The target is a Dabb family protein from Dyadobacter, and the sequence used here may be a single domain of it. The site is a mostly helical patch where acidic side chains lie beside exposed hydrophobic ones. The binder is a nanobody, numbered sequentially along its chain. All structures and outcomes here are computed, not measured.

Target sequence: MFVHNVFFWLKDKENEESRKALHAGLETLKGIESIVSVYIGTPASTRRPVIDASYDFAEIMIFDDEAGHDVYQIHPLHTKFVEDCAHLWEKVVIYDVEA

Starting nanobody: QVQLVESGGGLVQAGGSLRLSCAASGRTYDLYIMGWFRQAPGKEREIVGAINLGRGITYYADSVRGRVTISRDYAQNTVYLQMNSLKPEDTAVYYCAALEESYDPRTGLFYSKLYWGQGTQVTVSS

Backbone model:
Amino acid sequence: MFVHNVFFWLKDKENEESRKALHAGLETLKGIESIVSVYIGTPASTRRPVIDASYDFAEIMIFDDEAGHDVYQIHPLHTKFVEDCAHLWEKVVIYDVEA
Amino acid sequence: QVQLVESGGGLVQAGGSLRLSCAASGRTYDLYIMGWFRQAPGKEREIVGAINLGRGITYYADSVRGRVTISRDYAQNTVYLQMNSLKPEDTAVYYCAALEESYDPRTGLFYSKLYWGQGTQVTVSS
């Protein structure tokens, strides 16, 4: 199992249009056939010193293996998402996990 | 810029074989994944298989699994699709694709670009 965890920081966190555009873009990725499960969300309300709640959106995607993740990466929907939405964020952090 | 040129398509009888080639030229250093897609008349373009250029890991769509093999020539930046036991439903235009990725750690900017070849027709007669 390969888990692709992506965290986005927006350039303009208060811009509702930017937030809607990023969320809509992330939703388009659900059409990619190699994804087993996908979760799109925002920081939970929990606040402990160890919790990093500074991101604006998270995308958690589960694949059967690394090859499924590679399919996701080369898929036209993914590259269109990047083309349409990359200008919205100032920072992206990715944690890929094998289980 | 990256340019992809496919070759090896043609007409073949069911049960036959073809080997497609995709030669990449230009600024190929940051190419991460190369793959093959196909589009039959009236259908959406679909993945056939892909290869991770760093790891050598391959993927094959269920519709072709066991009948195709992706390999590469490191010296020539060329990826091959060997197709065996061809069926009429494999008839399509086959496209090579290459994913370029780069990350600038100074700025945190992430760049991703998908390049496409012109396509090569594969026709499988019954």

The starting nanobody surrounds target Ile74 with Ile33, Phe37, Leu99 and Leu114, while its CDR2 loop meets target Glu66, Ala67, Asp70 and Val71. Mutations are always in the nanobody, and each design is built on and compared with the best so far, the incumbent.

The first design combines p.Ile33Thr, p.Gly35Ala, p.Asn52Lys and p.Ile57Leu, and computed binding drops sharply. No reliable pose emerges. In the incumbent, Ile33 in CDR1 rests on target Asp70 and Ile74, and Asn52 in CDR2 hydrogen-bonds to Asp70. Either could be missed, but the four changes cannot be separated.

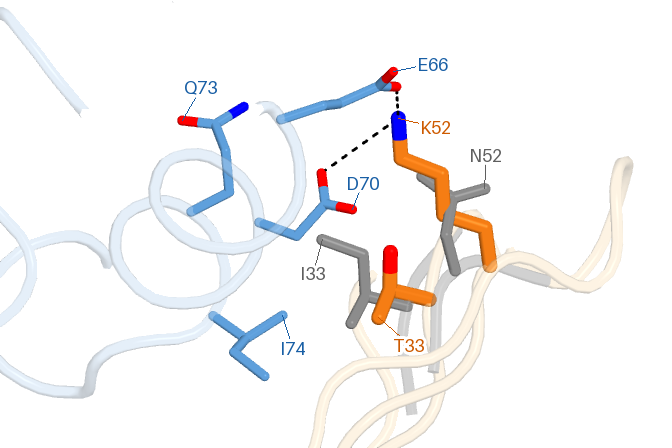
Close-up of p.Asn52Lys and p.Ile33Thr near target Glu66, Asp70, Gln73 and Ile74, with old side chains gray, new ones orange and target residues blue. Only one of the repeated predictions is pictured each time, with dashes for its possible hydrogen bonds; the text follows the consensus of the predictions, so the two can differ.

With p.Gly35Leu, p.Asn52Asp, p.Arg55Phe and p.Ser112Ile, the modelled interaction gets much weaker, and the nanobody's placement is uncertain. Phenylalanine cannot keep Arg55's salt bridge to target Glu66, and Asp52 would put a negative charge beside target Asp70. Both plausibly suit this acidic patch poorly.

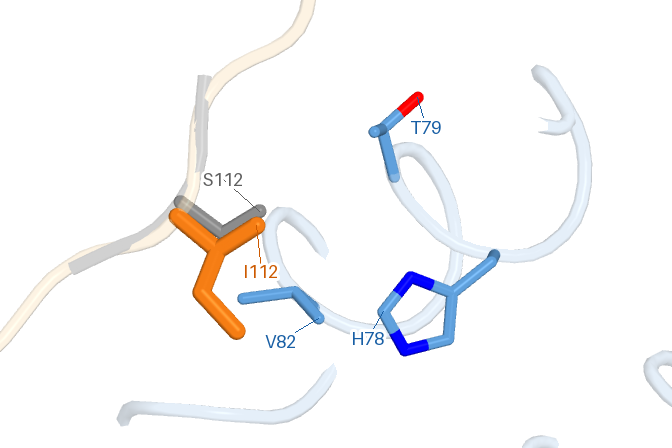
p.Ser112Ile, laid onto the incumbent's pose, beside target His78, Thr79 and Val82.

On its own, p.Tyr59Leu in CDR2 is predicted to be harmful. Leucine still lies against target Ala67 and Val71, as tyrosine does, though elsewhere the nanobody's Glu101 loses its hydrogen bond to target Gln73. The broad ring may cover this surface better, but the contacts do not settle it.

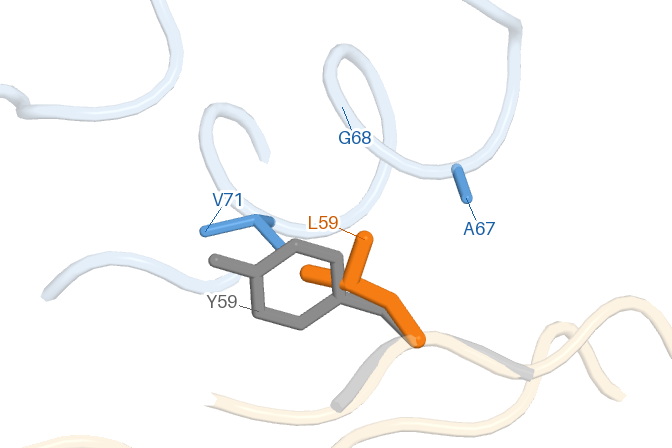
p.Tyr59Leu with target Ala67, Gly68 and Val71.

Computed binding goes down with p.Tyr32Leu, p.Asn52Ser, p.Arg55Gly and p.Ala97Leu. Leu97 gains packing against target Ile74, but Ser52 only grazes Asp70, and positions 32 and 55 make no lasting contact. The nanobody's Leu114 and Trp116 also leave target Pro76. One added hydrophobic contact apparently cannot offset these losses, which include a hydrogen bond and a salt bridge.

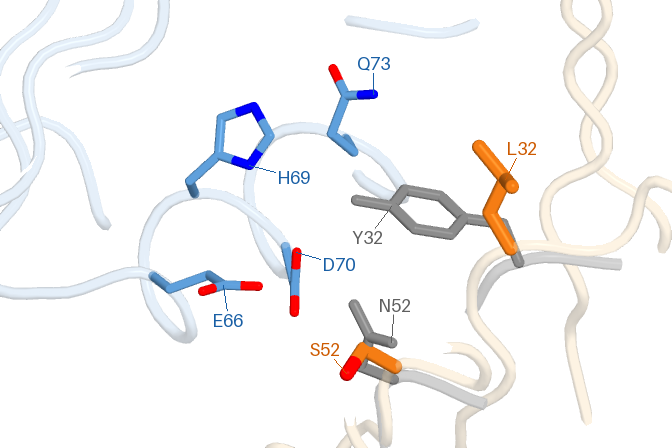
p.Asn52Ser and p.Tyr32Leu near target Glu66, His69, Asp70 and Gln73.

The CDR1 mutation p.Met34Val is predicted to be harmless, with no clear gain either. Both side chains merely brush target Ile74, so the interface probably asks little of them. The incumbent stays.

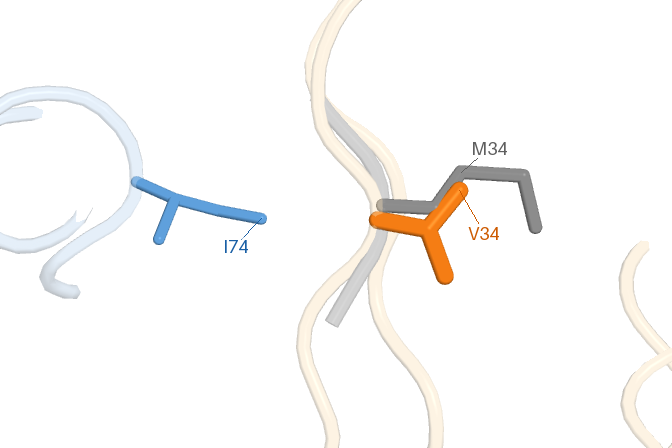
p.Met34Val and target Ile74.

Next door, p.Gly35Asn weakens the modelled interaction and leaves no dependable pose. Glycine sits just within reach of target Ile74. A side chain here may crowd that residue or disturb the nanobody's own packing, which would also fit the earlier designs carrying alanine or leucine.

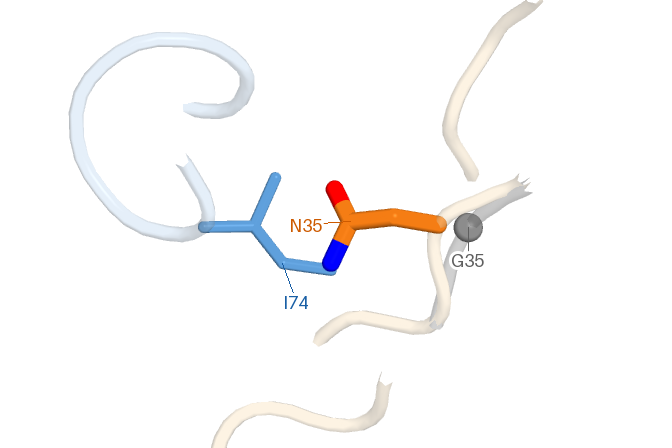
p.Gly35Asn, overlaid on the incumbent's pose, with target Ile74.

The single mutation p.Ile33Arg is predicted to be very harmful, and no convincing complex forms. Arginine might seem a good partner for target Asp70, but the isoleucine it replaces also covers Ile74. A compact hydrophobic side chain probably fits this spot better than a long, charged one.

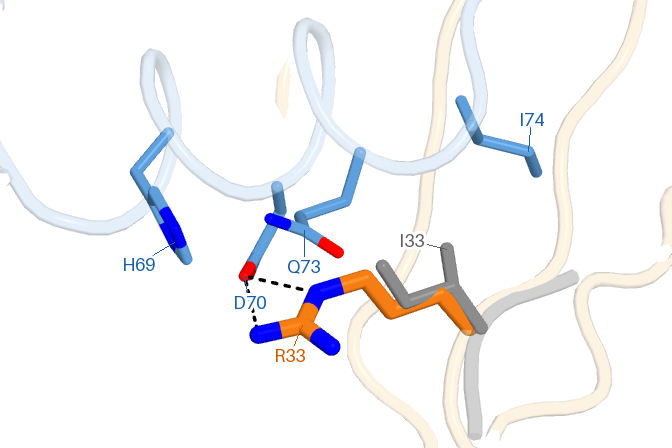
p.Ile33Arg among target His69, Asp70, Gln73 and Ile74.

In CDR3, p.Ser112Glu leaves computed binding about level. Serine skims target Thr79 and Val82, whereas glutamate hydrogen-bonds to Gln73 and His78. The nanobody's Glu101 meanwhile gives up its own bond to Gln73, so this may amount to an even trade. The mutation is not kept.

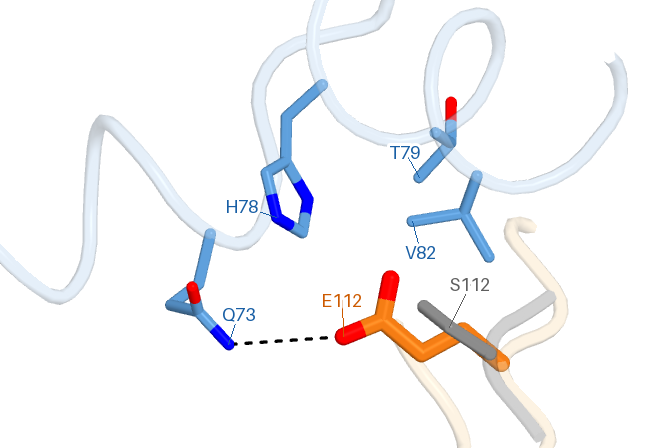
p.Ser112Glu with target Gln73, His78, Thr79 and Val82.

Together, p.Ile33Ala, p.Asn52Asp, p.Ala97Gly and p.Ser112Ala send computed binding far down, without a settled pose. Shrinking positions 33 and 97 would remove carbon from around target Ile74, and Asp52 again risks repelling Asp70. No single mutation can be blamed.

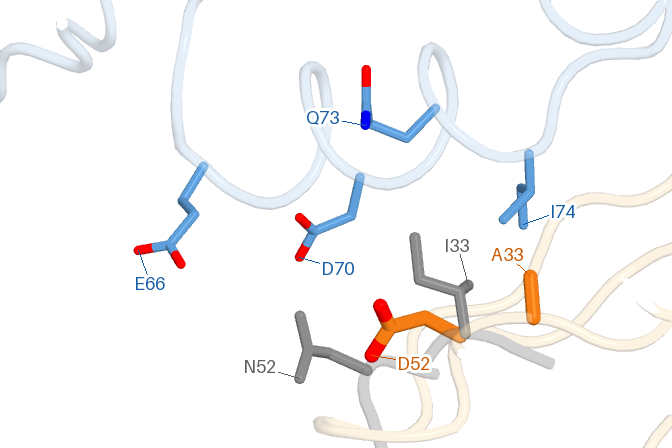
p.Ile33Ala and p.Asn52Asp near target Glu66, Asp70, Gln73 and Ile74.

The set p.Ile33Tyr, p.Ala97Gly, p.Leu99His and p.Glu101Asp makes the modelled interaction far weaker. The pose is too uncertain to read new contacts from. Ile33 and Leu99 both press on target Ile74 in the incumbent, and more polar rings may fit there badly. The shorter Asp101 might also fall short of target Gln73.

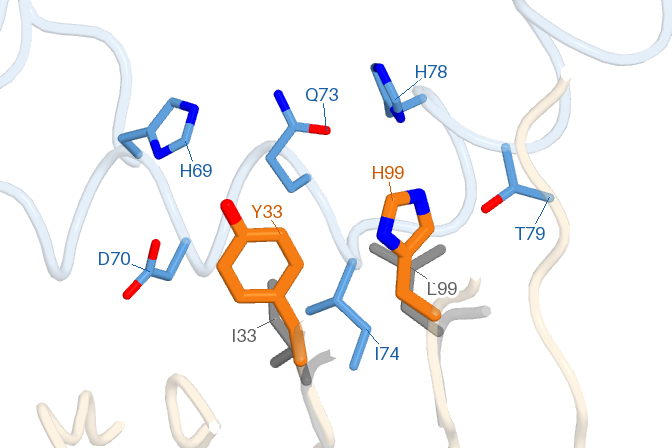
p.Ile33Tyr and p.Leu99His by target His69, Asp70, Gln73, Ile74, His78 and Thr79.

Back in CDR2, p.Ile57Lys is predicted to be harmful. Isoleucine lies against target Glu66 and Ala67, while lysine makes only glancing contact with Glu66 and forms no salt bridge. It seems to bring length and charge that this spot cannot use.

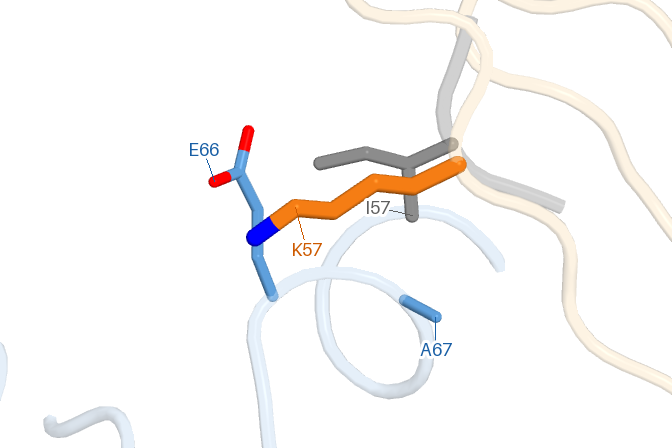
p.Ile57Lys beside target Glu66 and Ala67.

With p.Ser112Leu, computed binding goes up. Leucine settles against target Val82, which serine hardly reaches, and this hydrophobic pairing may explain the gain. It comes even though the nanobody's Glu101 loses its bond to target Gln73, suggesting that bond is dispensable. This design becomes the incumbent.

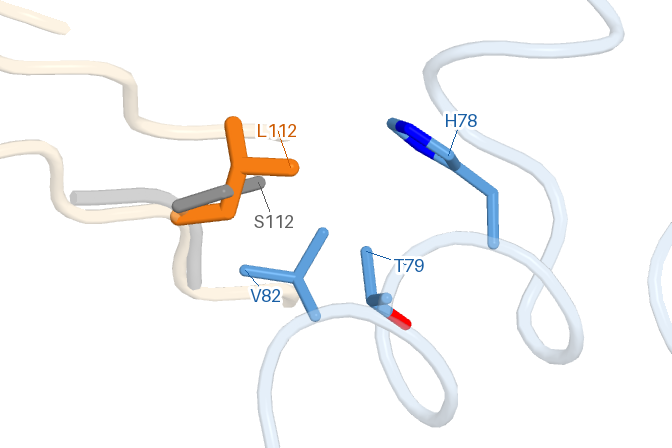
p.Ser112Leu with target His78, Thr79 and Val82.

Added to it, p.Phe110Glu in CDR3 is predicted to be helpful and is carried forward. Phe110 touches target Val82 in the starting design but has no lasting contact in the incumbent, and glutamate has none either. The nanobody's Tyr59 picks up target Gly68, while Leu112 leaves Val82. These small shifts do not clearly explain the improvement.

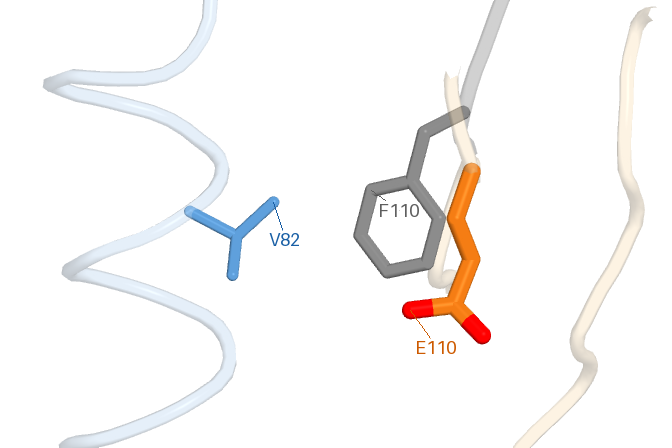
p.Phe110Glu and target Val82.

The modelled interaction gets stronger with p.Ile57Ser, p.Tyr103Ser, p.Arg106Thr and p.Leu114Val, and all four join the incumbent. Ser57 only skims target Ala67 and Asp70, and positions 103 and 106 make no stable contact before or after. Val114 keeps target Ile74 but releases Pro76 and Thr79. Asn52 loses its packing on target Asp70 while holding its hydrogen bond.

The gains are in the framework, where Phe37 meets target Ile74 and Ile47 makes a backbone hydrogen bond to target Glu33, although the nanobody's Glu46 comes close to that like charge. Smaller side chains may let the framework sit more snugly, but no one mutation can take the credit.

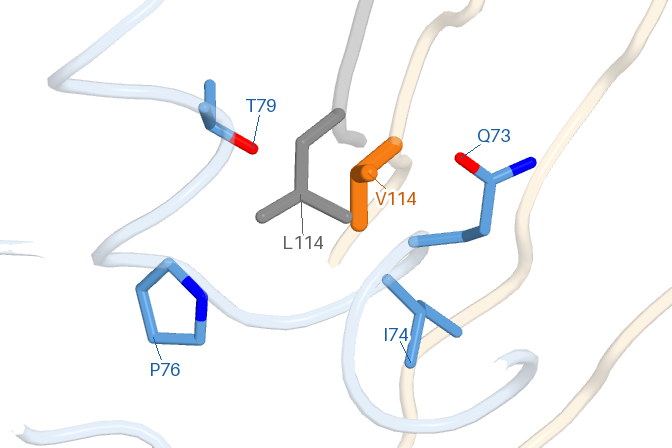
p.Leu114Val with target Gln73, Ile74, Pro76 and Thr79.

Combining p.Arg55Leu, p.Leu99Phe, p.Leu109Met and p.Val114Pro is predicted to be very harmful. The pose shifts, and Met109 reaches target Trp89 and Val92. However, Leu55 forfeits arginine's salt bridges to target Glu66 and Asp70, Phe99 keeps Ile74 but drops Gln73, and Pro114 loses touch with the target. Ile47's backbone bond and Ala97's packing on Ile74 go too. The new contacts seem a poor exchange for the established ones.

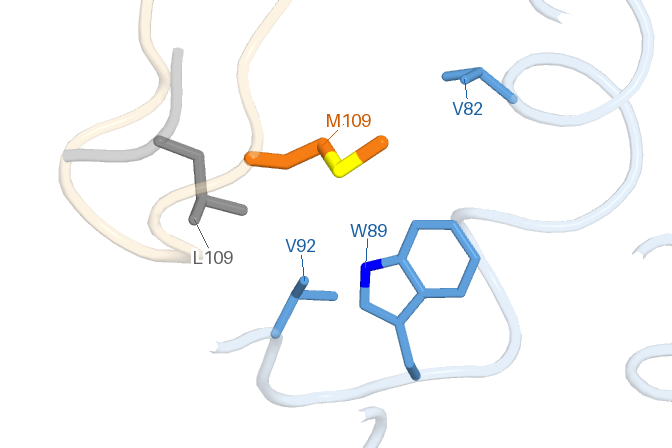
p.Leu109Met near target Val82, Trp89 and Val92.

Computed binding falls steeply with p.Gly35Asp, p.Ala50Thr, p.Asn52Ile and p.Thr58Ile, and no trustworthy pose is found. Isoleucine's side chain cannot replace Asn52's hydrogen bond to target Asp70, and aspartate would put a charge near target Ile74. Positions 50 and 58 only graze the target in the incumbent, and their share is unknown.

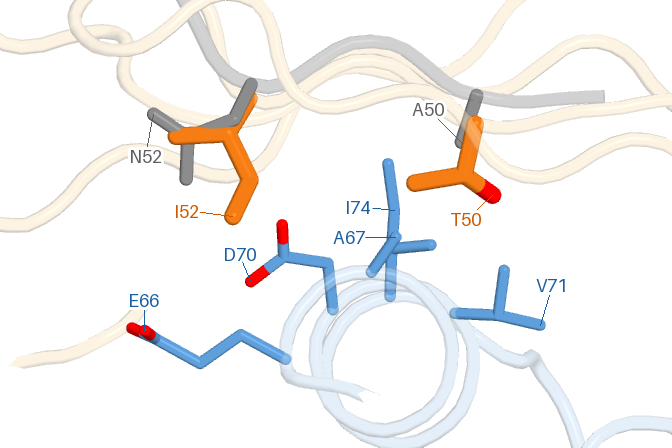
p.Asn52Ile and p.Ala50Thr, laid onto the incumbent's pose, with target Glu66, Ala67, Asp70, Val71 and Ile74.

The best design overall carries p.Ile57Ser, p.Tyr103Ser, p.Arg106Thr, p.Phe110Glu, p.Ser112Leu and p.Leu114Val. Its predicted binding is far stronger than the starting nanobody's, and its interface is modelled with confidence.

Final nanobody: QVQLVESGGGLVQAGGSLRLSCAASGRTYDLYIMGWFRQAPGKEREIVGAINLGRGSTYYADSVRGRVTISRDYAQNTVYLQMNSLKPEDTAVYYCAALEESSDPTTGLEYLKVYWGQGTQVTVSS

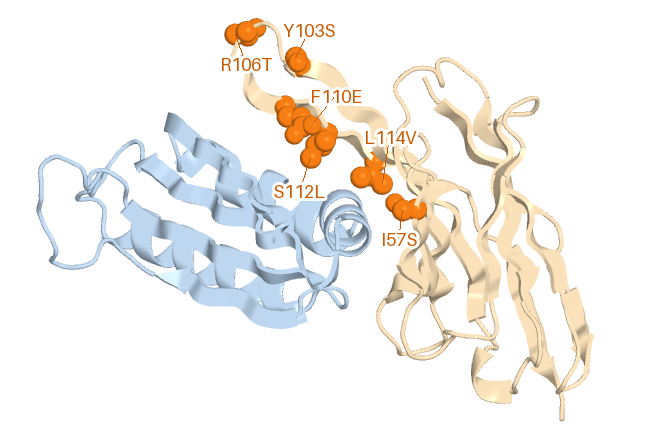
The whole final complex, with the target pale blue, the nanobody pale orange and side chains that differ from the start as orange spheres.

For this target, the predictions favor a hydrophobic collar around Ile74, built from the nanobody's Ile33, Phe37, Ala97, Leu99 and Val114, with glycine left at position 35. Beside it, they favor the aromatic Tyr59 over target Ala67, Gly68 and Val71, with Ile47 reaching target Glu33 and Val71, and Trp116 on target Pro76. The acidic pair, target Glu66 and Asp70, appears best served by a neutral hydrogen-bond donor at 52 and a positive charge at 55, though Asn52 and Arg55 are only ever replaced alongside other mutations.

CDR3 offers more freedom, with leucine favored at 112 and glutamate at 110, even though neither holds a steady contact in the best design. The predictions argue against arginine at 33 or lysine at 57, however inviting the nearby acids look, and against adding a side chain at 35 or trading the contacts around target Asp70 and Ile74 for new ones farther out.